The site on this target, a MerR-like DNA binding protein from Bacteroidota, poses a problem of mixed chemistry. A flexible-looking loop rich in lysine and arginine lies beside a patch of leucine and tyrosine, so a binder must accommodate positive charge and cover nonpolar surface at the same time. The binder here is an antibody Fv, numbered sequentially along each chain. All structures are models, and every effect on binding is estimated from them without experimental testing.

Target sequence: MTTFNKLYYSISEVANHFDEEVSAIRYWEKRFSILKPKKNKRGVRLFTAKDMENIEIIHYLIRVKKLTVEGAIKELELHGEKTEHKIEVLRKLKDIHSLLEKIKNKL

Starting antibody: VH: QVQLVQSGAEVKKPGASVKVSCKASGYTFTNYLIHWVRQAPGQGLEWMGTISPYYGITNYAQKFQGRVSMTRDTSTSTVYMELSSLRYEDTAVYYCARGEEDYDSTSSGDPHFHLAYWGQGTLVTVSS VL: QSVLTQPASVSGSPGQSITISCTGTSSNDLDAYSVSWYQQHPGKAPKLMIYEDSKRPSGVSSRFSGSKSGNTASLTISGLQAEDEADYYCFSLGGDLRFVFGGGTKLTVL

This is the structural model for those sequences.
Amino acid sequence: MTTFNKLYYSISEVANHFDEEVSAIRYWEKRFSILKPKKNKRGVRLFTAKDMENIEIIHYLIRVKKLTVEGAIKELELHGEKTEHKIEVLRKLKDIHSLLEKIKNKL
Amino acid sequence: QVQLVQSGAEVKKPGASVKVSCKASGYTFTNYLIHWVRQAPGQGLEWMGTISPYYGITNYAQKFQGRVSMTRDTSTSTVYMELSSLRYEDTAVYYCARGEEDYDSTSSGDPHFHLAYWGQGTLVTVSS
Amino acid sequence: QSVLTQPASVSGSPGQSITISCTGTSSNDLDAYSVSWYQQHPGKAPKLMIYEDSKRPSGVSSRFSGSKSGNTASLTISGLQAEDEADYYCFSLGGDLRFVFGGGTKLTVL
Repeated sequence: MTTFNKLYYSISEVANHFDEEVSAIRYWEKRFSILKPKKNKRGVRLFTAKDMENIEIIHYLIRVKKLTVEGAIKELELHGEKTEHKIEVLRKLKDIHSLLEKIKNKL
Repeated sequence: QVQLVQSGAEVKKPGASVKVSCKASGYTFTNYLIHWVRQAPGQGLEWMGTISPYYGITNYAQKFQGRVSMTRDTSTSTVYMELSSLRYEDTAVYYCARGEEDYDSTSSGDPHFHLAYWGQGTLVTVSS
Repeated sequence: QSVLTQPASVSGSPGQSITISCTGTSSNDLDAYSVSWYQQHPGKAPKLMIYEDSKRPSGVSSRFSGSKSGNTASLTISGLQAEDEADYYCFSLGGDLRFVFGGGTKLTVL
């Protein structure tokens, strides 16, 4: 898996990656139980690759499926495994597309 | 019992590459980061890089960017460190060590960066 | 290059206490991340002595203690014994999210 290629991400890097405001990431942290990033002693968040995968799931439910936060929480409770699998497939297709673009650019 | 067993000593010529293995046992291999640390004769400990065995994601010390490659084989619970374009100053003992942070954990809290478990070390000698 | 500064050497007599310092830079915030300490005897792998600034692993003598104040961590060894003669290293996460060891301190017991 190559989508998330760093061990740790800052909240600014997370927000930039998903084209979100930092405030949205903080709000999702408060609302979604699957998103509990580690914090250093000064309270600065350290997001792992697993955290990025969880944010990707939340982002999909909120921005692609257009669910409310309450609806997204319920969807994760009822169908979380299906949603996670769908995101994994989409991620793999995105990785294949990126590889093909690199090959095309070297021709 | 957590155990990290490394491959044997190597003698290499300048310009060659070396690949050191570190086989883990006694725990869930993919859950914990593995660090590589080296020590030249009479010198201190030098962190080279870290790998997540689950993701295969690496973070290298800037000094080794472009010369080091860390990989893993989850089927054998083994991590590898390859150092290329060897120089005389790369003569050192190379250690693998397990980080105590459960990297894949979703629990909040202060991360645990300490290294409680170390391999026995692998001497790599670079000589002509 | 290590951004964690330790004295090159310290010495003490049996029964005395000594302290080894580990100081970060203004850009390498030891206050932000936990510090751990390692003892190394010649020819052996390092051994974890202190983690999370001040905690001792099981099996480590209570003569070893750790503390941290601001950007400086300290390892204190009380009741020095000949076997404490070794090299000591601090370790933490740096501001660039790369790990770093201190330069090391050789402890001599006279």

In the starting model, heavy-chain T50, I57, N59 and Y103 surround target L7, while heavy-chain Y103 and F113 and light-chain L97 meet target Y8. Acidic side chains from both antibody chains pair with target K38, K41 and R42. Each mutant is made from, and compared with, the current lead, which is initially this antibody.

## Heavy-chain S107E

Heavy-chain S107E, in CDR-H3, leaves predicted affinity essentially unchanged. The serine only grazes target K36 and K38. The glutamate mutant has a hydrogen bond to target K38 involving the backbone, but no salt bridge appears, which suggests that placing an acid near lysines does not ensure a useful pairing. The substitution is not kept.

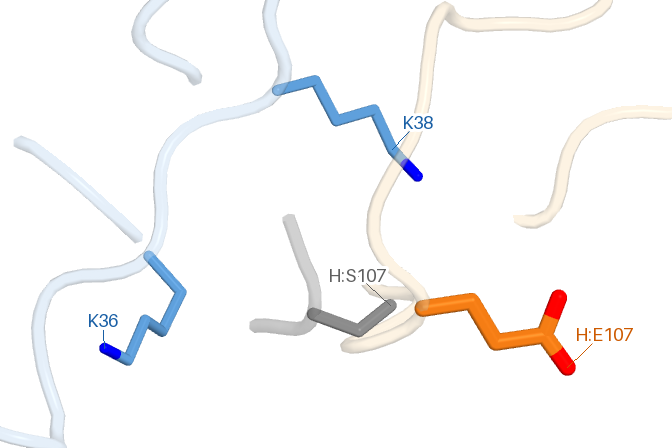
Heavy-chain S107E near target K36 and K38, with the old side chain in gray, the new one in orange and target residues in blue. Dashes in these pictures mark polar contacts in a single prediction; the text follows the consensus of the predictions, so the two can differ.

## Heavy-chain G99Q

With heavy-chain G99Q, at the base of CDR-H3, predicted affinity rises. The glycine has no consistent contact with the target, and the glutamine reaches target Y8 only lightly. Elsewhere, heavy-chain Y55 gains a hydrogen bond to target E53. The benefit may therefore be indirect, with the side chain filling space or steadying the loop. This mutant becomes the current lead.

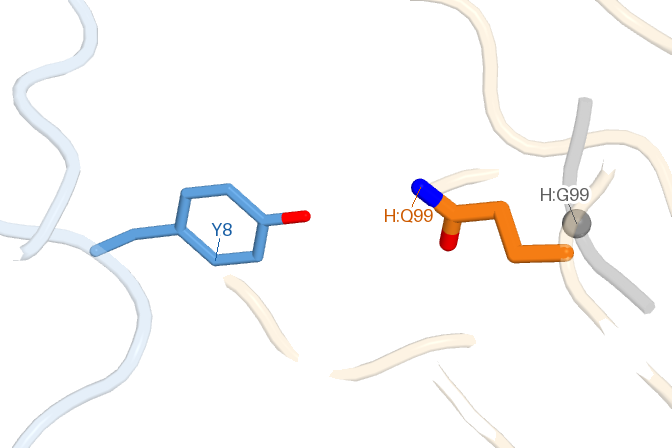
Heavy-chain G99Q beside target Y8.

## Heavy-chain T50W and light-chain L97W

Predicted affinity falls sharply when heavy-chain T50W is combined with light-chain L97W. In the current lead, the CDR-H2 threonine rests against target L7, and the CDR-L3 leucine against target Y8 and L46. The mutant cannot be placed reliably on the target. Two indole rings may overfill an already close fit, but neither can be blamed individually, and both are discarded.

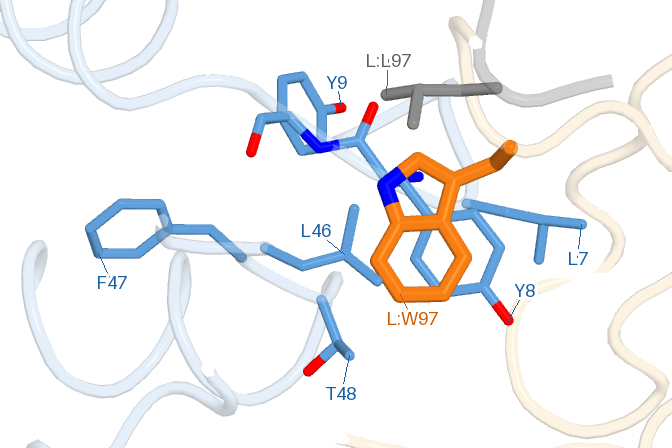
Light-chain L97W, laid onto the earlier design's pose, with target L7, Y8, Y9 and L46.

## Heavy-chain S108Y and D110E

The CDR-H3 pair of heavy-chain S108Y and D110E raises predicted affinity. Serine 108 merely brushes target K36, P37 and K38, whereas the tyrosine lies against target K36, plausibly using its ring to cover the lysine's hydrocarbon stem. At heavy-chain position 110, glutamate preserves the salt bridge to target K41 but loses the aspartate's close packing with it. The new ring contact is an attractive explanation, although this mutant does not separate the two effects. Both substitutions enter the current lead.

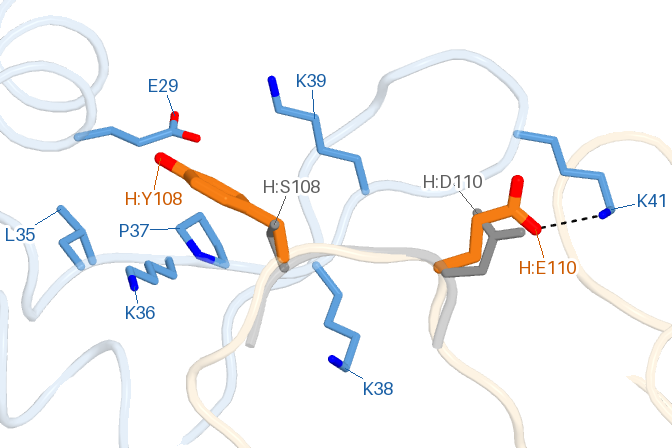
Heavy-chain S108Y and D110E along target K36, P37, K38, K39 and K41.

## Light-chain L97Y

Light-chain L97Y brings a rise in predicted affinity. The tyrosine retains the leucine's contacts with target Y8 and L46 and extends to target Y9, so the gain probably comes from covering more of this aromatic and aliphatic patch. The position evidently has room for a ring, although that does not establish whether the larger tryptophan would fit. The substitution is carried forward.

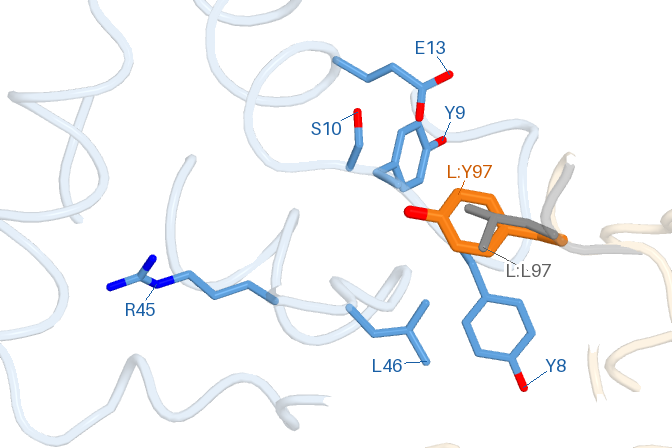
Light-chain L97Y with target Y8, Y9 and L46.

## Heavy-chain Y55F and I57E

Together, heavy-chain Y55F and I57E cause a steep fall in predicted affinity. In the current lead, these CDR-H2 residues cover adjacent surfaces: the tyrosine contacts target A49 and hydrogen-bonds to target E53, while the isoleucine lies along target F4, N5, K6 and L7. The mutant yields no dependable model of the complex. Phenylalanine lacks the hydrogen-bonding hydroxyl, and glutamate brings charge to a partly nonpolar surface, so either could be responsible. Neither is retained.

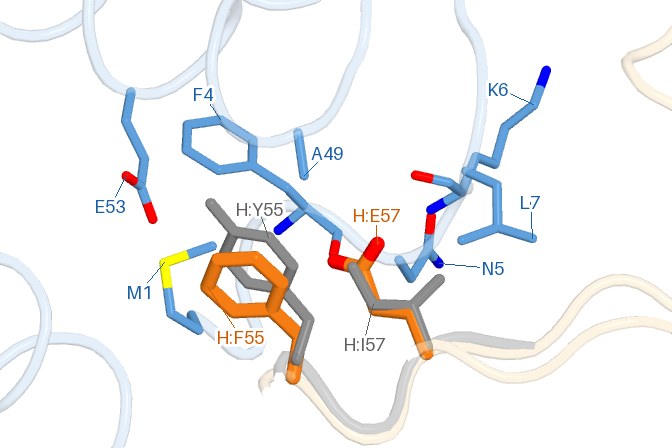
Heavy-chain Y55F and I57E, laid onto the earlier design's pose, near target F4 to L7, A49 and E53.

## Light-chain F99V

Predicted affinity falls a long way with light-chain F99V, in CDR-L3. The phenylalanine makes no persistent target contact, and the valine only skims target L7, yet the whole antibody shifts on the target. Heavy-chain T50 loses target L7, heavy-chain Y55 trades target A49 and E53 for K50, and heavy-chain I57 moves against target A49. The ring probably supports the binding loops from within the antibody, a role that a list of target contacts would miss. The current lead keeps its phenylalanine.

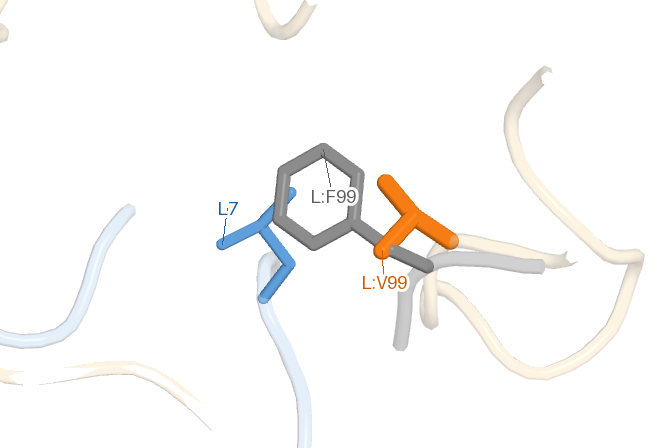
Light-chain F99V near target L7, with the old binder laid onto the new pose.

## Light-chain D53Q

For light-chain D53Q, in CDR-L2, predicted affinity falls. The aspartate forms a salt bridge with target K41, while the neutral glutamine has no lasting contact. Heavy-chain E110 now packs against that lysine, and the like-charge approach of light-chain K68 to it disappears, but these changes do not compensate. Loss of the charge pair is the likely cause, and the aspartate stays.

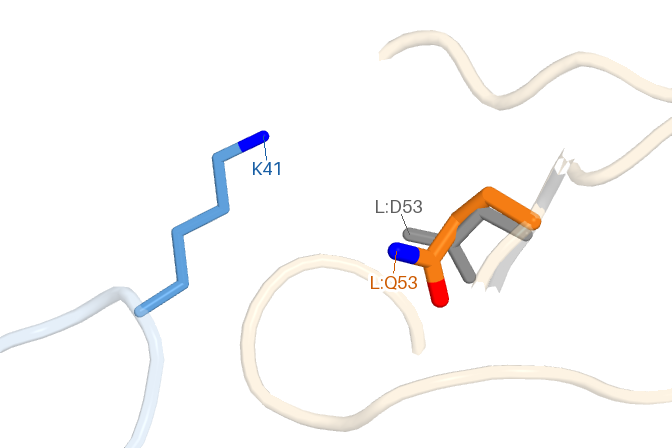
Light-chain D53Q beside target K41.

## Heavy-chain L33A and light-chain D29E

Combining heavy-chain L33A with light-chain D29E makes predicted affinity fall heavily. The CDR-H1 leucine sits at the fringe of target L7 and Y8, and the CDR-L1 aspartate pairs with target R42. No credible binding arrangement emerges for the mutant. Alanine might leave a cavity, or the longer acid might misplace its charge, but the modest original contacts do not explain so large a loss. Both substitutions are dropped.

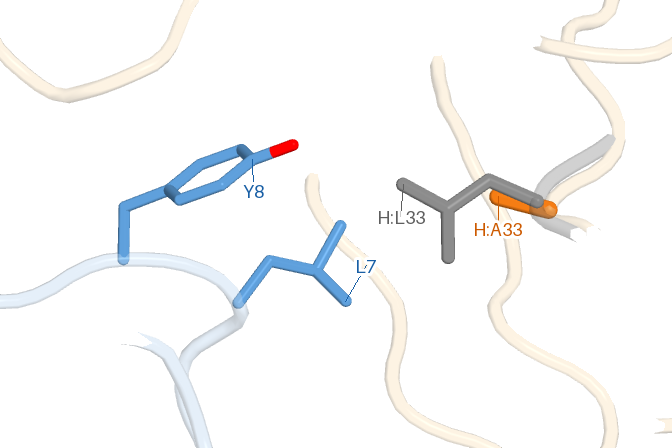
Heavy-chain L33A, laid onto the earlier design's pose, near target L7 and Y8.

## Light-chain D31G

Light-chain D31G, in CDR-L1, has little effect on predicted affinity. The aspartate both packs against target R42 and forms a salt bridge with it, whereas glycine is only marginally in contact with target K41 and R42. This charge pair appears dispensable, perhaps because light-chain D29 also serves the same arginine. The current lead is unchanged.

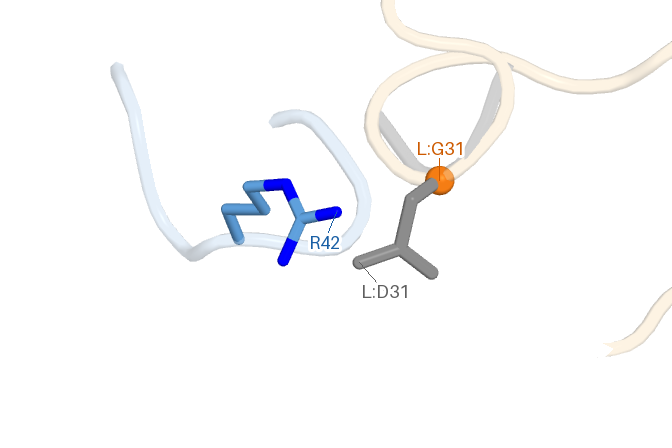
Light-chain D31G beside target R42.

## Heavy-chain I57P

A fall in predicted affinity follows heavy-chain I57P. Proline still meets target N5, K6 and L7 but gives up the isoleucine's contact with target F4. Farther away, heavy-chain F113 loses target L46 and light-chain Y97 loses target Y9, although light-chain Y33 gains a hydrogen bond to target N40. The shorter, constrained residue seems to loosen nonpolar packing across the site, and it is not adopted.

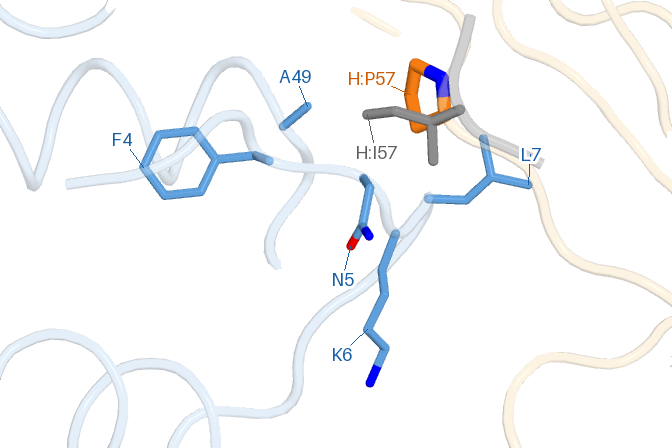
Heavy-chain I57P with target F4, N5, K6 and L7.

## Heavy-chain E110D and light-chain Y97L

Heavy-chain E110D and light-chain Y97L restore two starting residues, and predicted affinity falls. The aspartate now makes only glancing contacts along target K38 to K41, without the glutamate's salt bridge. The leucine keeps target Y8 and L46 but no longer reaches Y9. This agrees with the earlier benefit of tyrosine alone, while leaving the acid's share uncertain. The current lead retains both glutamate and tyrosine.

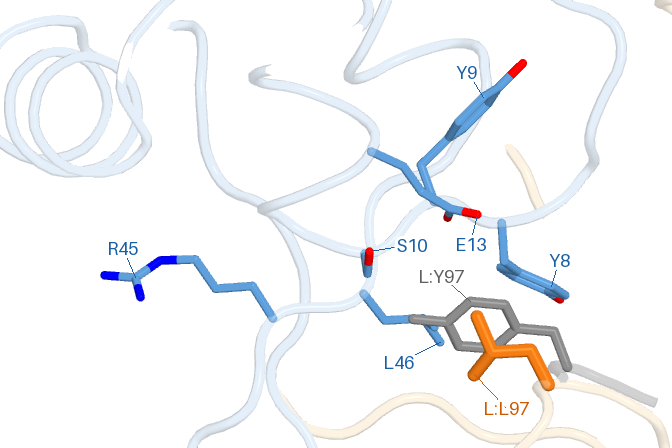
Light-chain Y97L with target Y8, Y9 and L46.

## Heavy-chain Y55I and G109D

Predicted affinity falls markedly for heavy-chain Y55I with G109D. Isoleucine loses the tyrosine's hydrogen bond to target E53 and scarcely reaches target A49. Aspartate loses the glycine's backbone-to-backbone hydrogen bond with target K39 and only brushes target K38 and K39. Nearby, heavy-chain S107 changes its hydrogen bonding to target K38, and heavy-chain P111 separates from target L46. Glycine may permit a loop shape that aspartate disfavors, but with two regions disturbed the cost cannot be apportioned. Neither substitution is kept.

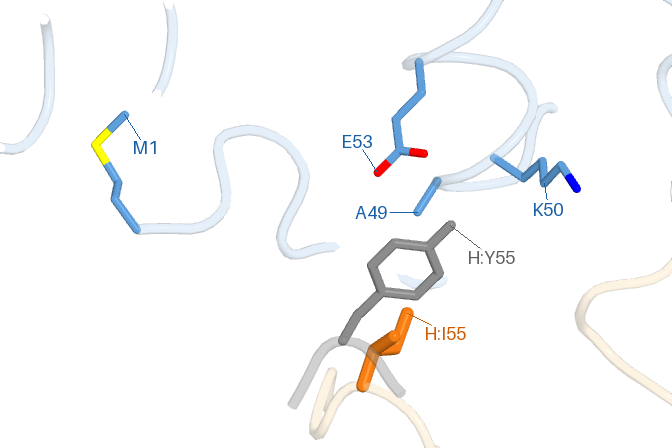
Heavy-chain Y55I near target A49, K50 and E53.

## Heavy-chain T106G

After heavy-chain T106G, in CDR-H3, predicted affinity holds about level. The threonine has only faint contacts with target K36, K50, D51 and N54, and glycine retains just the one with K36. The side chain appears to contribute little, and the current lead stands.

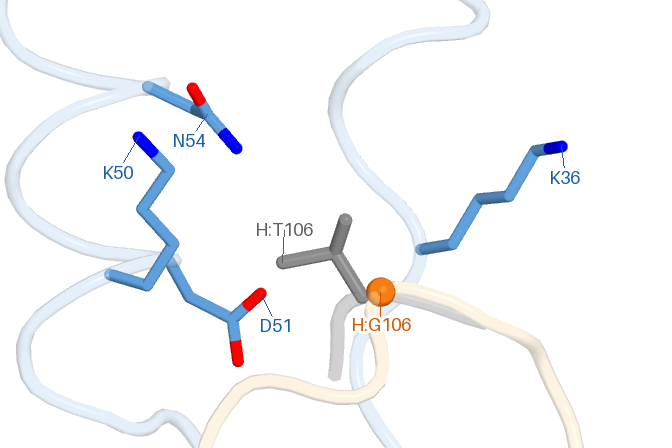
Heavy-chain T106G near target K36, K50, D51 and N54.

## Heavy-chain E110R

Heavy-chain E110R reverses a charge, yet predicted affinity hardly moves. Arginine replaces the salt bridge to target K41 with packing against target N40 and K41. That lysine also exchanges light-chain D53 for D31 as a partner and is no longer close to light-chain K68, while light-chain Y33 gains a hydrogen bond to target N40. This rearrangement may offset the lost pairings, and it suggests that heavy-chain position 110 need not be acidic. The substitution is not adopted.

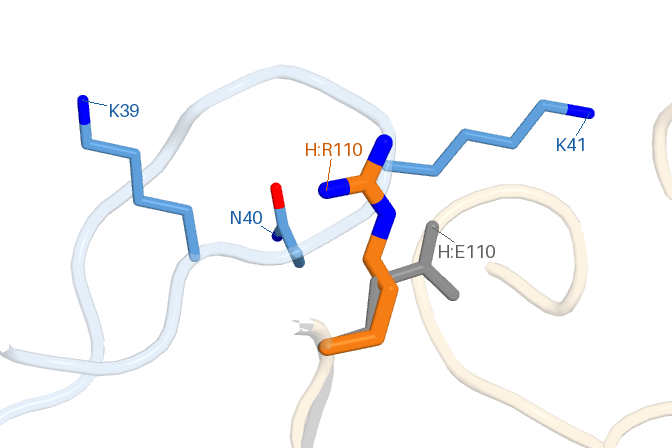
Heavy-chain E110R with target K39, N40 and K41.

## The final design and the target's preferences

The best design carries heavy-chain G99Q, S108Y and D110E and light-chain L97Y. Its predicted affinity is far above that of the starting antibody, and its interface is modeled with confidence.

Final antibody: VH: QVQLVQSGAEVKKPGASVKVSCKASGYTFTNYLIHWVRQAPGQGLEWMGTISPYYGITNYAQKFQGRVSMTRDTSTSTVYMELSSLRYEDTAVYYCARQEEDYDSTSYGEPHFHLAYWGQGTLVTVSS VL: QSVLTQPASVSGSPGQSITISCTGTSSNDLDAYSVSWYQQHPGKAPKLMIYEDSKRPSGVSSRFSGSKSGNTASLTISGLQAEDEADYYCFSLGGDYRFVFGGGTKLTVL

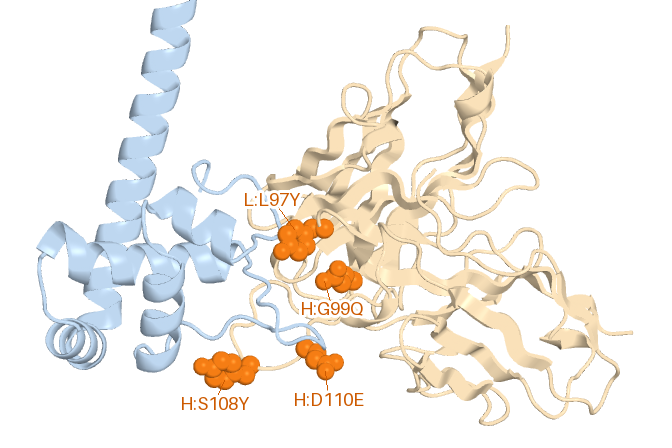
The final complex, with the target in pale blue, the antibody in pale orange and side chains that differ from the start as orange spheres.

The predictions favor close coverage of target F4, L7, Y8, Y9 and L46. The best-supported choices are tyrosine at light-chain 97 and isoleucine at heavy-chain 57, alongside the untested heavy-chain Y103, P111 and F113. Glutamine at heavy-chain 99 and phenylalanine at light-chain 99 are also preferred, apparently as structural support. Heavy-chain Y55 offers a hydroxyl to target E53, Y108 a ring to target K36, and G109 a backbone partner to target K39, though each was varied only in combination.

On the basic loop, the models favor well-placed acids over simply more of them. Light-chain D53 is worth keeping opposite target K41, and heavy-chain E101 and light-chain D29 pair with target K38 and R42. Light-chain 31 and heavy-chain 106, 107 and 110 each tolerate a quite different residue. The predictions argue against shrinking light-chain F99, neutralizing light-chain D53, placing proline at heavy-chain 57, or introducing tryptophans together at heavy-chain 50 and light-chain 97. They also counsel caution with paired changes that disturb heavy-chain L33, Y55, I57 or G109, or light-chain D29.